The target was the HTH-type transcriptional regulator CynR, from Bacillales.

Target sequence: MELRQLEYFIAVCEELHFTKAADKIGISQPNVSLQIKALEEEIGLPLFDRIGKRIALTEAGAILLKHARGMLLNMHNALQEIGELRHHQGGTLGVGVLPSELDFRLTPMFIDFRQQFPNVRLRIVSIVDVAELVLSTEIDIGIALRPLHDPRLVVRPLTKEVYGVVVSEEHELAERSSVSLIELNGVPAIMYPRGFWGRELVENSCLEQGFALNTVVETTSNPSLFQFVKANMGVSVQTRSLVQSIGDPKLRFIPIHDHPPVREMSIIYRADKYLAHAAQAFIRVAEQRLKDL

Starting minibinder: SPSDGVTEEQLEFAVRETLRKFLMYYARYLAYARAAASPPEPEPGETVAEARRRLRREARNAGDYAYSYYEGFLRALRRLRRYRAR

Structure prediction before any mutation:
Amino acid sequence: MELRQLEYFIAVCEELHFTKAADKIGISQPNVSLQIKALEEEIGLPLFDRIGKRIALTEAGAILLKHARGMLLNMHNALQEIGELRHHQGGTLGVGVLPSELDFRLTPMFIDFRQQFPNVRLRIVSIVDVAELVLSTEIDIGIALRPLHDPRLVVRPLTKEVYGVVVSEEHELAERSSVSLIELNGVPAIMYPRGFWGRELVENSCLEQGFALNTVVETTSNPSLFQFVKANMGVSVQTRSLVQSIGDPKLRFIPIHDHPPVREMSIIYRADKYLAHAAQAFIRVAEQRLKDL
Amino acid sequence: SPSDGVTEEQLEFAVRETLRKFLMYYARYLAYARAAASPPEPEPGETVAEARRRLRREARNAGDYAYSYYEGFLRALRRLRRYRAR
């Protein structure tokens, strides 16, 4: 059983198509088929079934797939650790971040890291599902909302962001030093659509206080959302950091003094992957720069 | 009692609506998780692996929302019980 055979096996499992797997790997389909047959003969059981024109994974195939992924990950980890002996300051670091207002808080930290570690190539990916890219090893580190529990991930709390009410300077709430969440009952609101974490988090907080937001405008566009708010068409419920990054003097941020919605951001990486020196250094810089009391 | 401005009707609304949201997202979670566990039918231009990743992402999102609303439901339920016990 050879690691190359396991790589081919995994590619066929992912594509469930020999020709597509061969194309992905960059070799001929007959070679992939030959190596899979050799692997099946060594194991003594078929790893795939032919069901009509389709292929499917057997029970033996499913068992092998589980362990084959671990074997290849261990080989990758060993090569990364050995590589650290040559270049403890170099390499490429992939970081995934949410496509959100957090980019404005993160950029100064990325600059600081790059200045301290000029030999590290920094690749920043803006993506909705950061956890999936970390699990697939397409990125090394994620900075994202705390994911649902997954034992394959290490989750390090980084910072919390508190939501407040954003209003026009002309809104009746604009002169308030703070508000209670229940005061939004019946007030026209302008929000991101359902399925956005910020929307669902705010909705849950309002429901817990016995009311539903009166959302009169839904938009995926930050500029559009704040234009509606500035036109005094309604209020929004957003993080302080987003409103500060906009920096518009016609907007007012009013804290919520009771039961404010809170968003937690975390550093995420694989529990079973060797964490290179560059990644460890990045985590330290991120925690020093963003983790408050 | 109107001691803190919260009514029994508001607490009952909180319990009912957070539970409703939990059940909705939990049902979506189960549907996406089931679809991802089978060899999924890919969309045009999508591989089987990409389809499975998409369905797993949808399941995670629905599960995260369900968990958040479940926590809200438990908090609302405790408040209602305390209100009724005086």
């Amino acid at each position: 059983m050879e690691l190359r055979q396991l790589e081919y096996f995994i590619a066929v499992c992912e594509e469930l198509h020999f020709t597509k797997a061969a194309d992905k790997i960059g070799i001929s389909q007959p070679n992939v088929s030959l190596q899979i047959k050799a692997l099946e003969e060594e194991i003594g059981l078929p790893l795939f079934d032919r069901i009509g024109k389709r292929i499917a994974l057997t029970e033996a195939g499913a068992i092998l797939l589980k362990h084959a992924r671990g074997m290849l990950l261990n080989m990758h980890n060993a090569l990364q650790e050995i590589g650290e002996l040559r270049h403890h300051q170099g390499g490429t670091l992939g970081v995934g971040v949410l496509p959100s207002e957090l980019d404005f808080r993160l950029t100064p930290m990325f600059i600081d890291f790059r200045q301290q570690f000029p030999n590290v190539r920094l690749r920043i990916v803006s993506i909705v599902d950061v956890a999936e890219l970390v699990l697939s090893t397409e990125i090394d580190i994620g900075i994202a909302l705390r994911p649902l529990h997954d034992p394959r991930l290490v989750v390090r709390p980084l910072t919390k962001e508190v939501y407040g009410v954003v209003v026009s300077e002309e809104h009746e709430l604009a002169e308030r030093s703070s508000v209670s969440l229940i005061e939004l009952n019946g007030v026209p609101a302008i929000m991101y659509p359902r399925g956005f974490w910020g929307r669902e988090l705010v909705e849950n907080s309002c429901l817990e206080q016995g009311f539903a937001l009166n959302t009169v405008v839904e938009t995926t566009s930050n500029p559009s959302l704040f234009q509606f708010v500035k036109a005094n068409m309604g209020v929004s419920v957003q993080t302080r950091s987003l409103v500060q990054s906009i920096g518009d003097p016609k907007l007012r941020f009013i804290p919520i003094h009771d039961h404010p919605p809170v968003r937690e951001m975390s550093i995420i990486y694989r529990a079973d992957k060797y964490l290179a020196h560059a990644a460890q250094a990045f985590i330290r810089v991120a925690e020093q720069r963003l983790k408050d009391l | 009692s109107p001691s803190d401005g919260v009514t029994e009707e508001q607490l009952e609304f909180a319990v009912r609506e957070t539970l409703r949201k939990f059940l909705m997202y939990y049902a979506r979670y189960l549907a996406y998780a089931r679809a991802a566990a089978s060899p999924p039918e890919p969309e045009p231009g999508e591989t089987v692996a990409e389809a499975r990743r998409r369905l797993r992402r949808e399941a995670r999102n629905a599960g995260d929302y369900a968990y958040s609303y479940y926590e809200g439901f438990l908090r609302a339920l405790r408040r209602l019980r305390r209100y009724r016990a005086r």

Every structure and every change in binding described here was computed, and none was measured.

## Mutant 1: V48→E

With V48→E, in binder helix 2, predicted binding was unchanged. Valine had only grazed target E14 and E15, and glutamate just reached target K20, which suggested a position too peripheral to matter much. The starting design remained the parent.

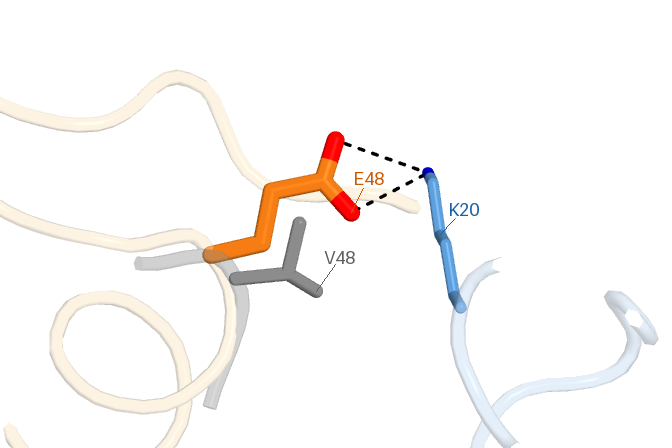
V48→E near target K20, with the old binder overlaid on the new pose, the old side chain gray, the new one orange and the target residue blue. These views use one predicted model apiece and draw its polar contacts as dashes; the discussion ignores those that don't recur across predictions.

## Mutant 2: F13→W and R60→Y

The pair F13→W and R60→Y scored far below the parent and was dropped. In helix 1, F13 had rested against target L207, G210 and F211, while R60 in helix 2 formed salt bridges with target D129 and E132. The mutant could not be placed reliably on the target. An oversized ring, the lost positive charge or both may have been responsible.

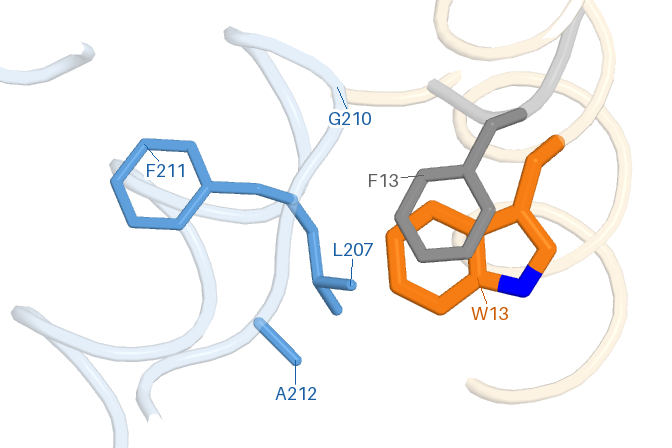
F13→W with target L207, G210, F211 and A212.

## Mutant 3: F13→P and T18→F

Computed binding went down sharply with F13→P and T18→F, and neither was kept. Both original helix 1 residues had touched target L207, and the mutant gave no dependable pose. Proline may have disturbed the helix as well as removing the ring, or F18 may have crowded the interface.

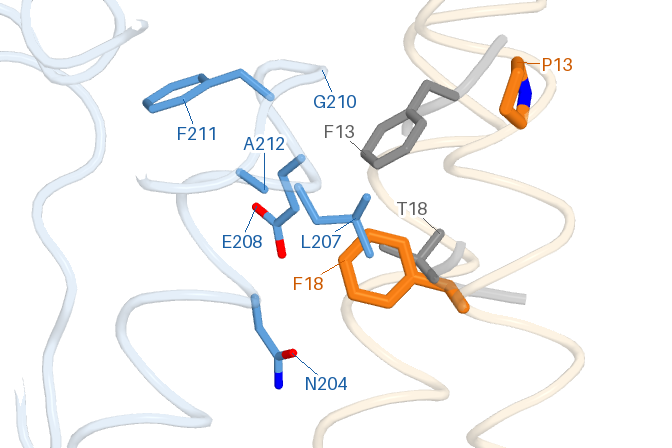
F13→P and T18→F with target N204, L207, E208, G210 and F211.

## Mutant 4: S68→M

S68→M, in helix 2, greatly improved predicted binding. Serine had hydrogen-bonded to target N204. Methionine kept the backbone hydrogen bond and lay against target W197, E200, L201 and N204, so its long, flexible side chain probably filled a partly nonpolar patch beyond serine's reach. Binder R57 gained a salt bridge to target D129, and binder N61 a hydrogen bond to target R146, while binder D64 lost its hold on target W197 and the L148 backbone. This mutant became the parent.

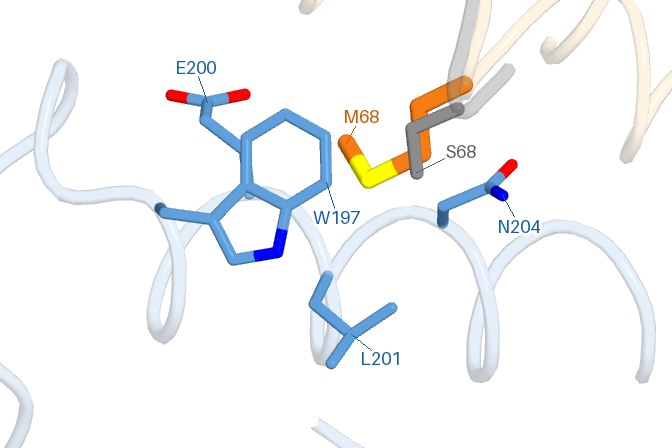
S68→M with target W197, E200, L201 and N204.

## Mutant 5: R57→H

R57→H scored level with the parent and was not retained. In helix 2, histidine still touched target D129, but lacked arginine's salt bridge to it and its contact with target E132. A new salt bridge between binder R53 and target E138 may have compensated.

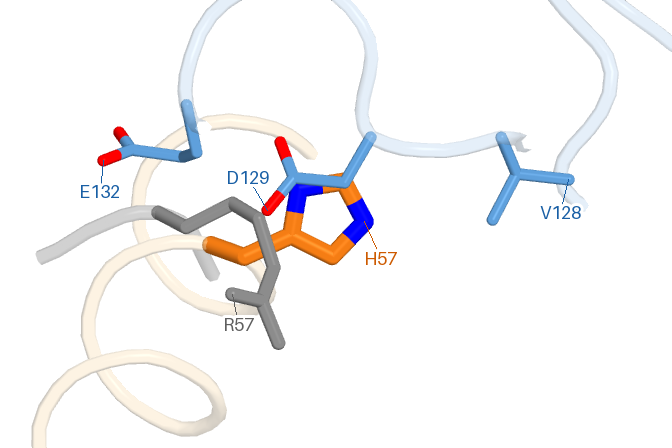
R57→H with target V128, D129 and E132.

## Mutant 6: F13→A

On its own, F13→A was computed to be strongly unfavorable. Alanine made no lasting contact where the phenyl ring had covered target L207, G210 and F211. This isolated the importance of F13, probably as a cover for that nonpolar surface, and agreed with both double mutants that had replaced it. F13 stayed.

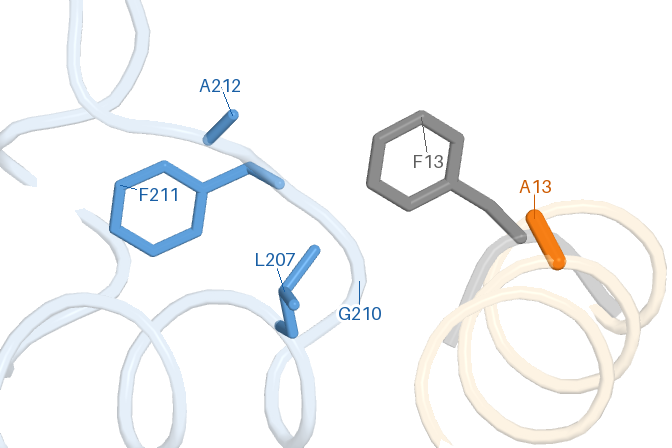
F13→A with target L207, G210, F211 and A212.

## Mutant 7: G72→H

Predicted binding was greatly reduced by G72→H, in helix 2. Glycine had only skimmed target N204 and E208, whereas histidine hydrogen-bonded to N204 and pressed against it, L207 and E208. Meanwhile, binder A14 lost contact with target E208, and binder M68 lost its backbone hydrogen bond to target N204. The ring may have wedged apart surfaces that needed to sit close. Glycine was kept.

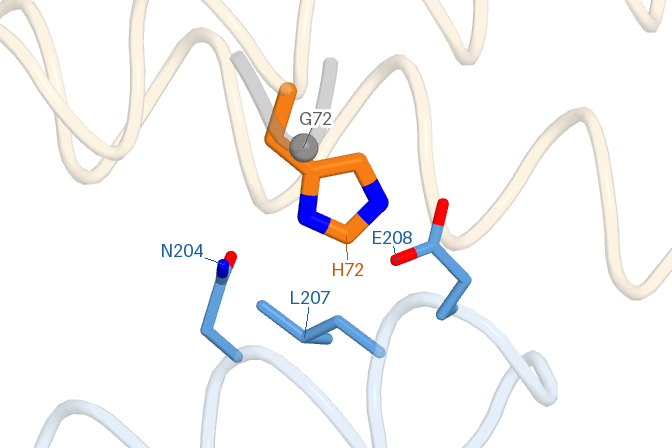
G72→H with target N204, L207 and E208.

## Mutant 8: V6→L and R57→Y

Together, V6→L and R57→Y scored above the parent, and both were carried forward. In the binder's N-terminal loop, leucine reached target Q209, where valine had found no regular partner. Tyrosine traded the salt bridge to target D129 and contact with E132 for a position against V128 and D129, and binder R53 paired with target E138. This mutant alone could not divide the credit.

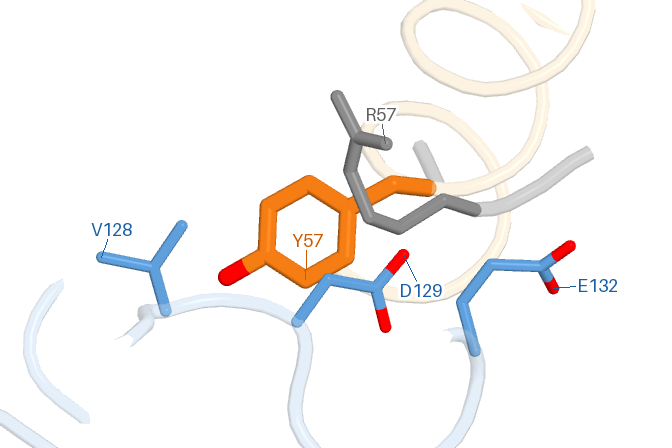
R57→Y with target V128, D129 and E132.

## Mutant 9: R52→M and Y57→F

Computed binding held steady with R52→M and Y57→F, so the parent stood. Phenylalanine met target V128 and D129 as tyrosine had, suggesting that the hydroxyl was dispensable. Earlier in helix 2, methionine gave up only arginine's faint contact with target E14 and L16.

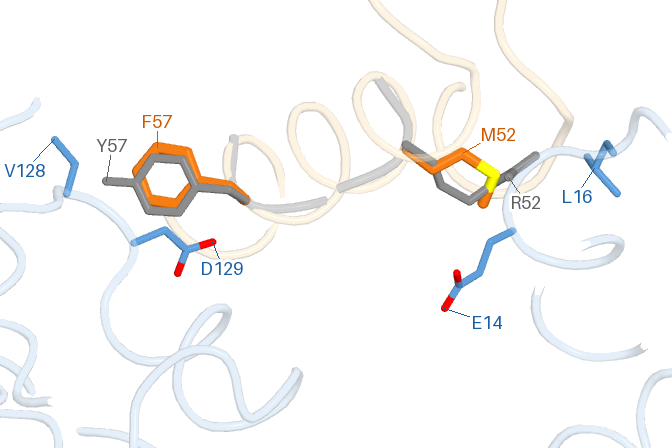
R52→M and Y57→F with target E14, L16, V128 and D129.

## Mutant 10: Y25→N

Y25→N, in helix 1, left predicted binding about the same and was set aside. Tyrosine had leaned on target E200 and hydrogen-bonded to it, while asparagine made no persistent contact. That interaction apparently contributed little, perhaps because water could satisfy the glutamate equally well.

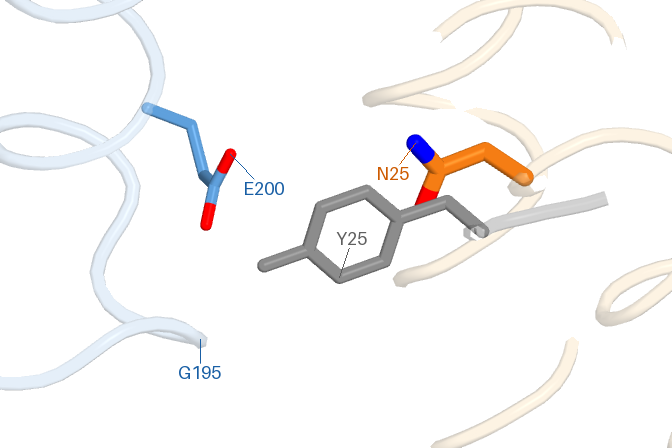
Y25→N with target G195 and E200.

## Mutant 11: Y65→I

Computed binding went up with Y65→I, in helix 2, and this mutant became the parent. Isoleucine kept tyrosine's contacts with target G195, W197 and E200, but lost its hydrogen bonds to target R146 and the backbone of G195 and W197. Binder Y25 and N61 now hydrogen-bonded to the G195 backbone instead. A compact nonpolar side chain may have fitted better beside W197 while its neighbors met the polar needs.

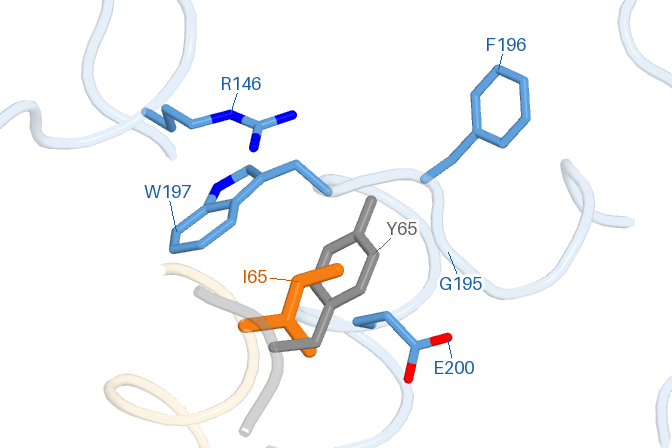
Y65→I with target R146, G195, F196, W197 and E200.

## Mutant 12: E17→M and V48→N

The combination of E17→M and V48→N was computed to be neutral and was not kept. In helix 1, methionine touched target L207 as glutamate had. Asparagine formed hydrogen bonds with target E15, and binder R52 with the backbone of target E14. Such peripheral bonds may only have replaced bonds to water.

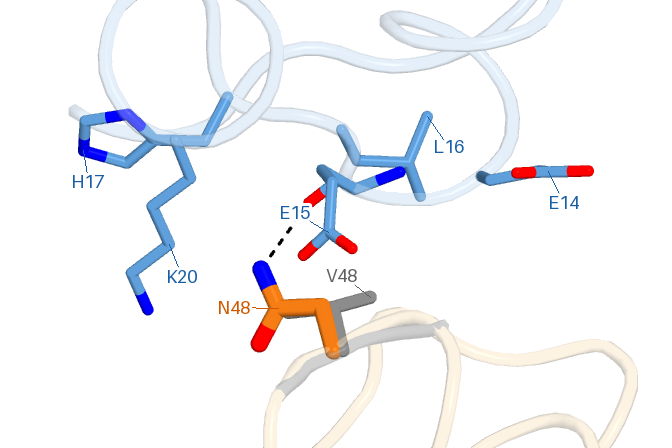
V48→N with target E14, E15, L16, H17 and K20.

## Mutant 13: P39→R and E58→Q

Predicted binding was unchanged by P39→R with E58→Q, and the parent was retained. Unlike proline, arginine reached from the binder's loop to target L16 and R54, but repulsion from the positive R54 may have offset the added contact. Neither residue at binder position 58 engaged the target consistently.

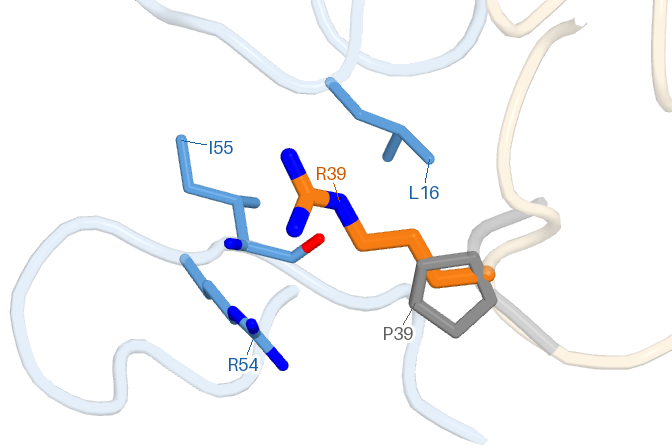
P39→R with target L16, R54 and I55.

## Mutant 14: Y57→R

The reversion Y57→R scored on a par with the parent, and tyrosine stayed. Arginine touched target D129 but lost the ring's contact with target V128. Since binder L6 was still present, the result pointed to V6→L as the likelier source of the gain in mutant 8.

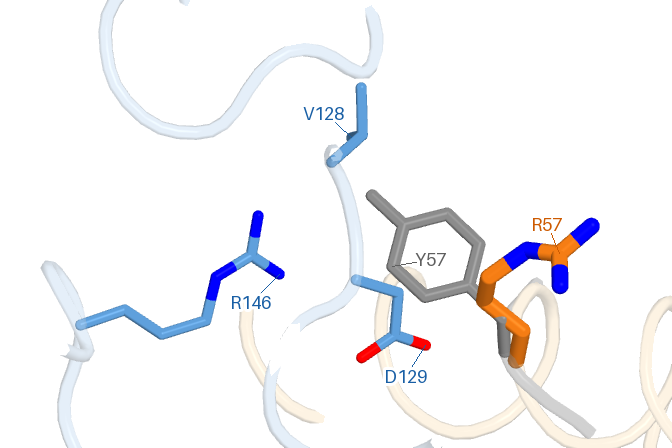
Y57→R with target V128, D129 and R146.

## Mutant 15: A49→N

A49→N, in helix 2, made no clear difference to computed binding and was not adopted. Alanine had sat against target E14 with a hydrogen bond between their backbones, whereas asparagine only brushed target E14, E15 and K24. Either that contact mattered little, or a new salt bridge from binder R56 to target E132 made up for it.

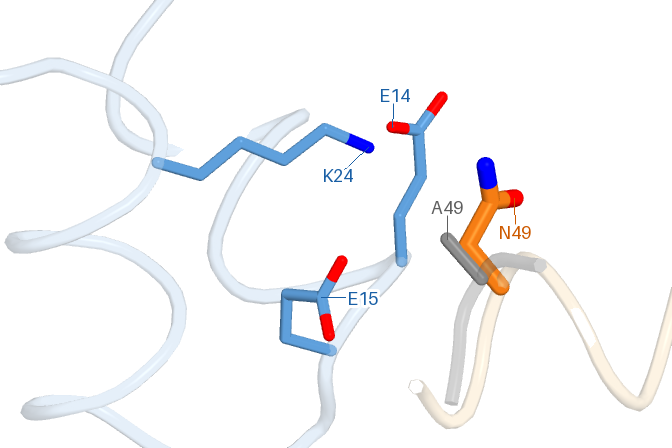
A49→N with target E14, E15 and K24.

## Mutant 16: L6→K and D64→F

With L6→K and D64→F, predicted binding was reduced, and both were discarded. Lysine kept the contact with target Q209 and added a hydrogen bond. In helix 2, phenylalanine spread over target L145, R146, L148 and W197, but R146 lost its salt bridge to binder D64 and its hydrogen bond to binder N61. Stripping the arginine of these partners was a plausible cost, although the loss of leucine could also have contributed.

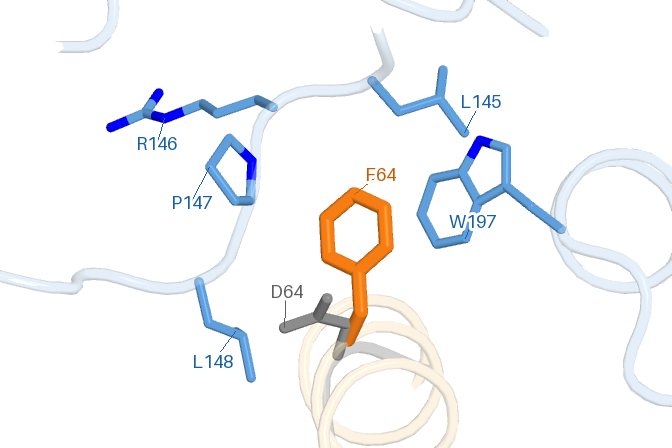
D64→F with target L145, R146, P147, L148 and W197.

## Mutant 17: K21→W and R79→S

K21→W with R79→S scored about the same as the parent and did not replace it. In helix 1, tryptophan lay against target R194, where lysine had brought a like charge close. In helix 2, serine lost arginine's hydrogen bond to the backbone of target E208. The effects may have canceled, or both may have been small.

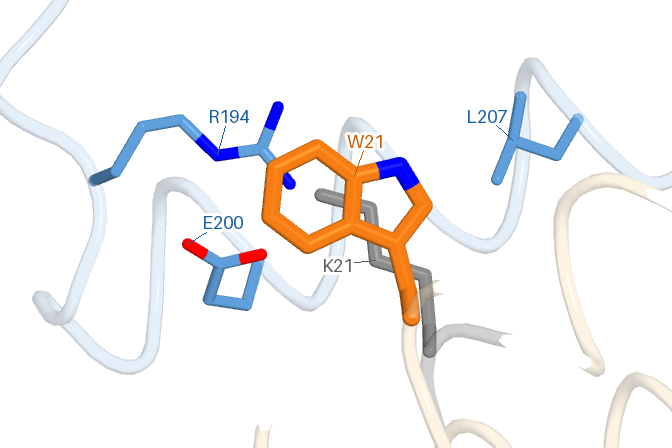
K21→W with target R194, E200 and L207.

## Final design

The best design was mutant 11, which carried V6→L, R57→Y, Y65→I and S68→M and scored far above the start in predicted binding.

Final sequence: SPSDGLTEEQLEFAVRETLRKFLMYYARYLAYARAAASPPEPEPGETVAEARRRLRYEARNAGDIAYMYYEGFLRALRRLRRYRAR

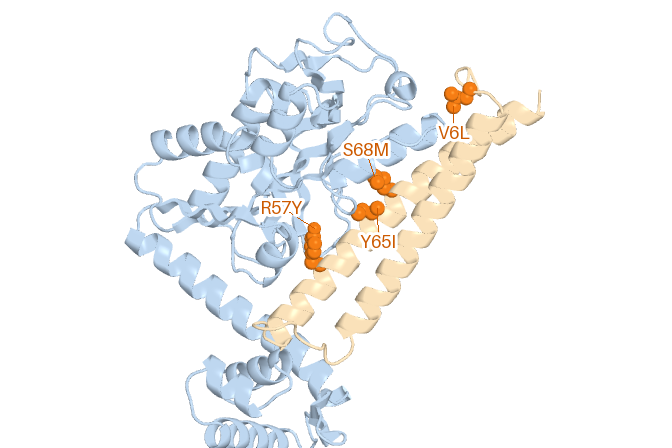
The final complex, with the target pale blue, the binder pale orange and the side chains that differ from the start as orange spheres.

The predictions favored nonpolar side chains along the target stretch from G195 to F211. Binder position 13 called for phenylalanine over target L207, G210 and F211, position 68 for a long, flexible methionine against target W197 and L201, and position 65 for a compact isoleucine beside W197. Leucine at binder position 6, next to target Q209, probably helped. Around this core, the best model kept salt bridges from binder R60 to target D129 and E132, from binder D64 to target R146, and from binder R75 to target E208, though none was tested alone.

The predictions argued against replacing binder F13 or putting a bulky residue at G72 and, less certainly, against exchanging the charges of R60 or D64 for aromatic rings. Binder position 57 tolerated several side chains, and extra peripheral contacts from positions 39 and 48 brought no predicted gain.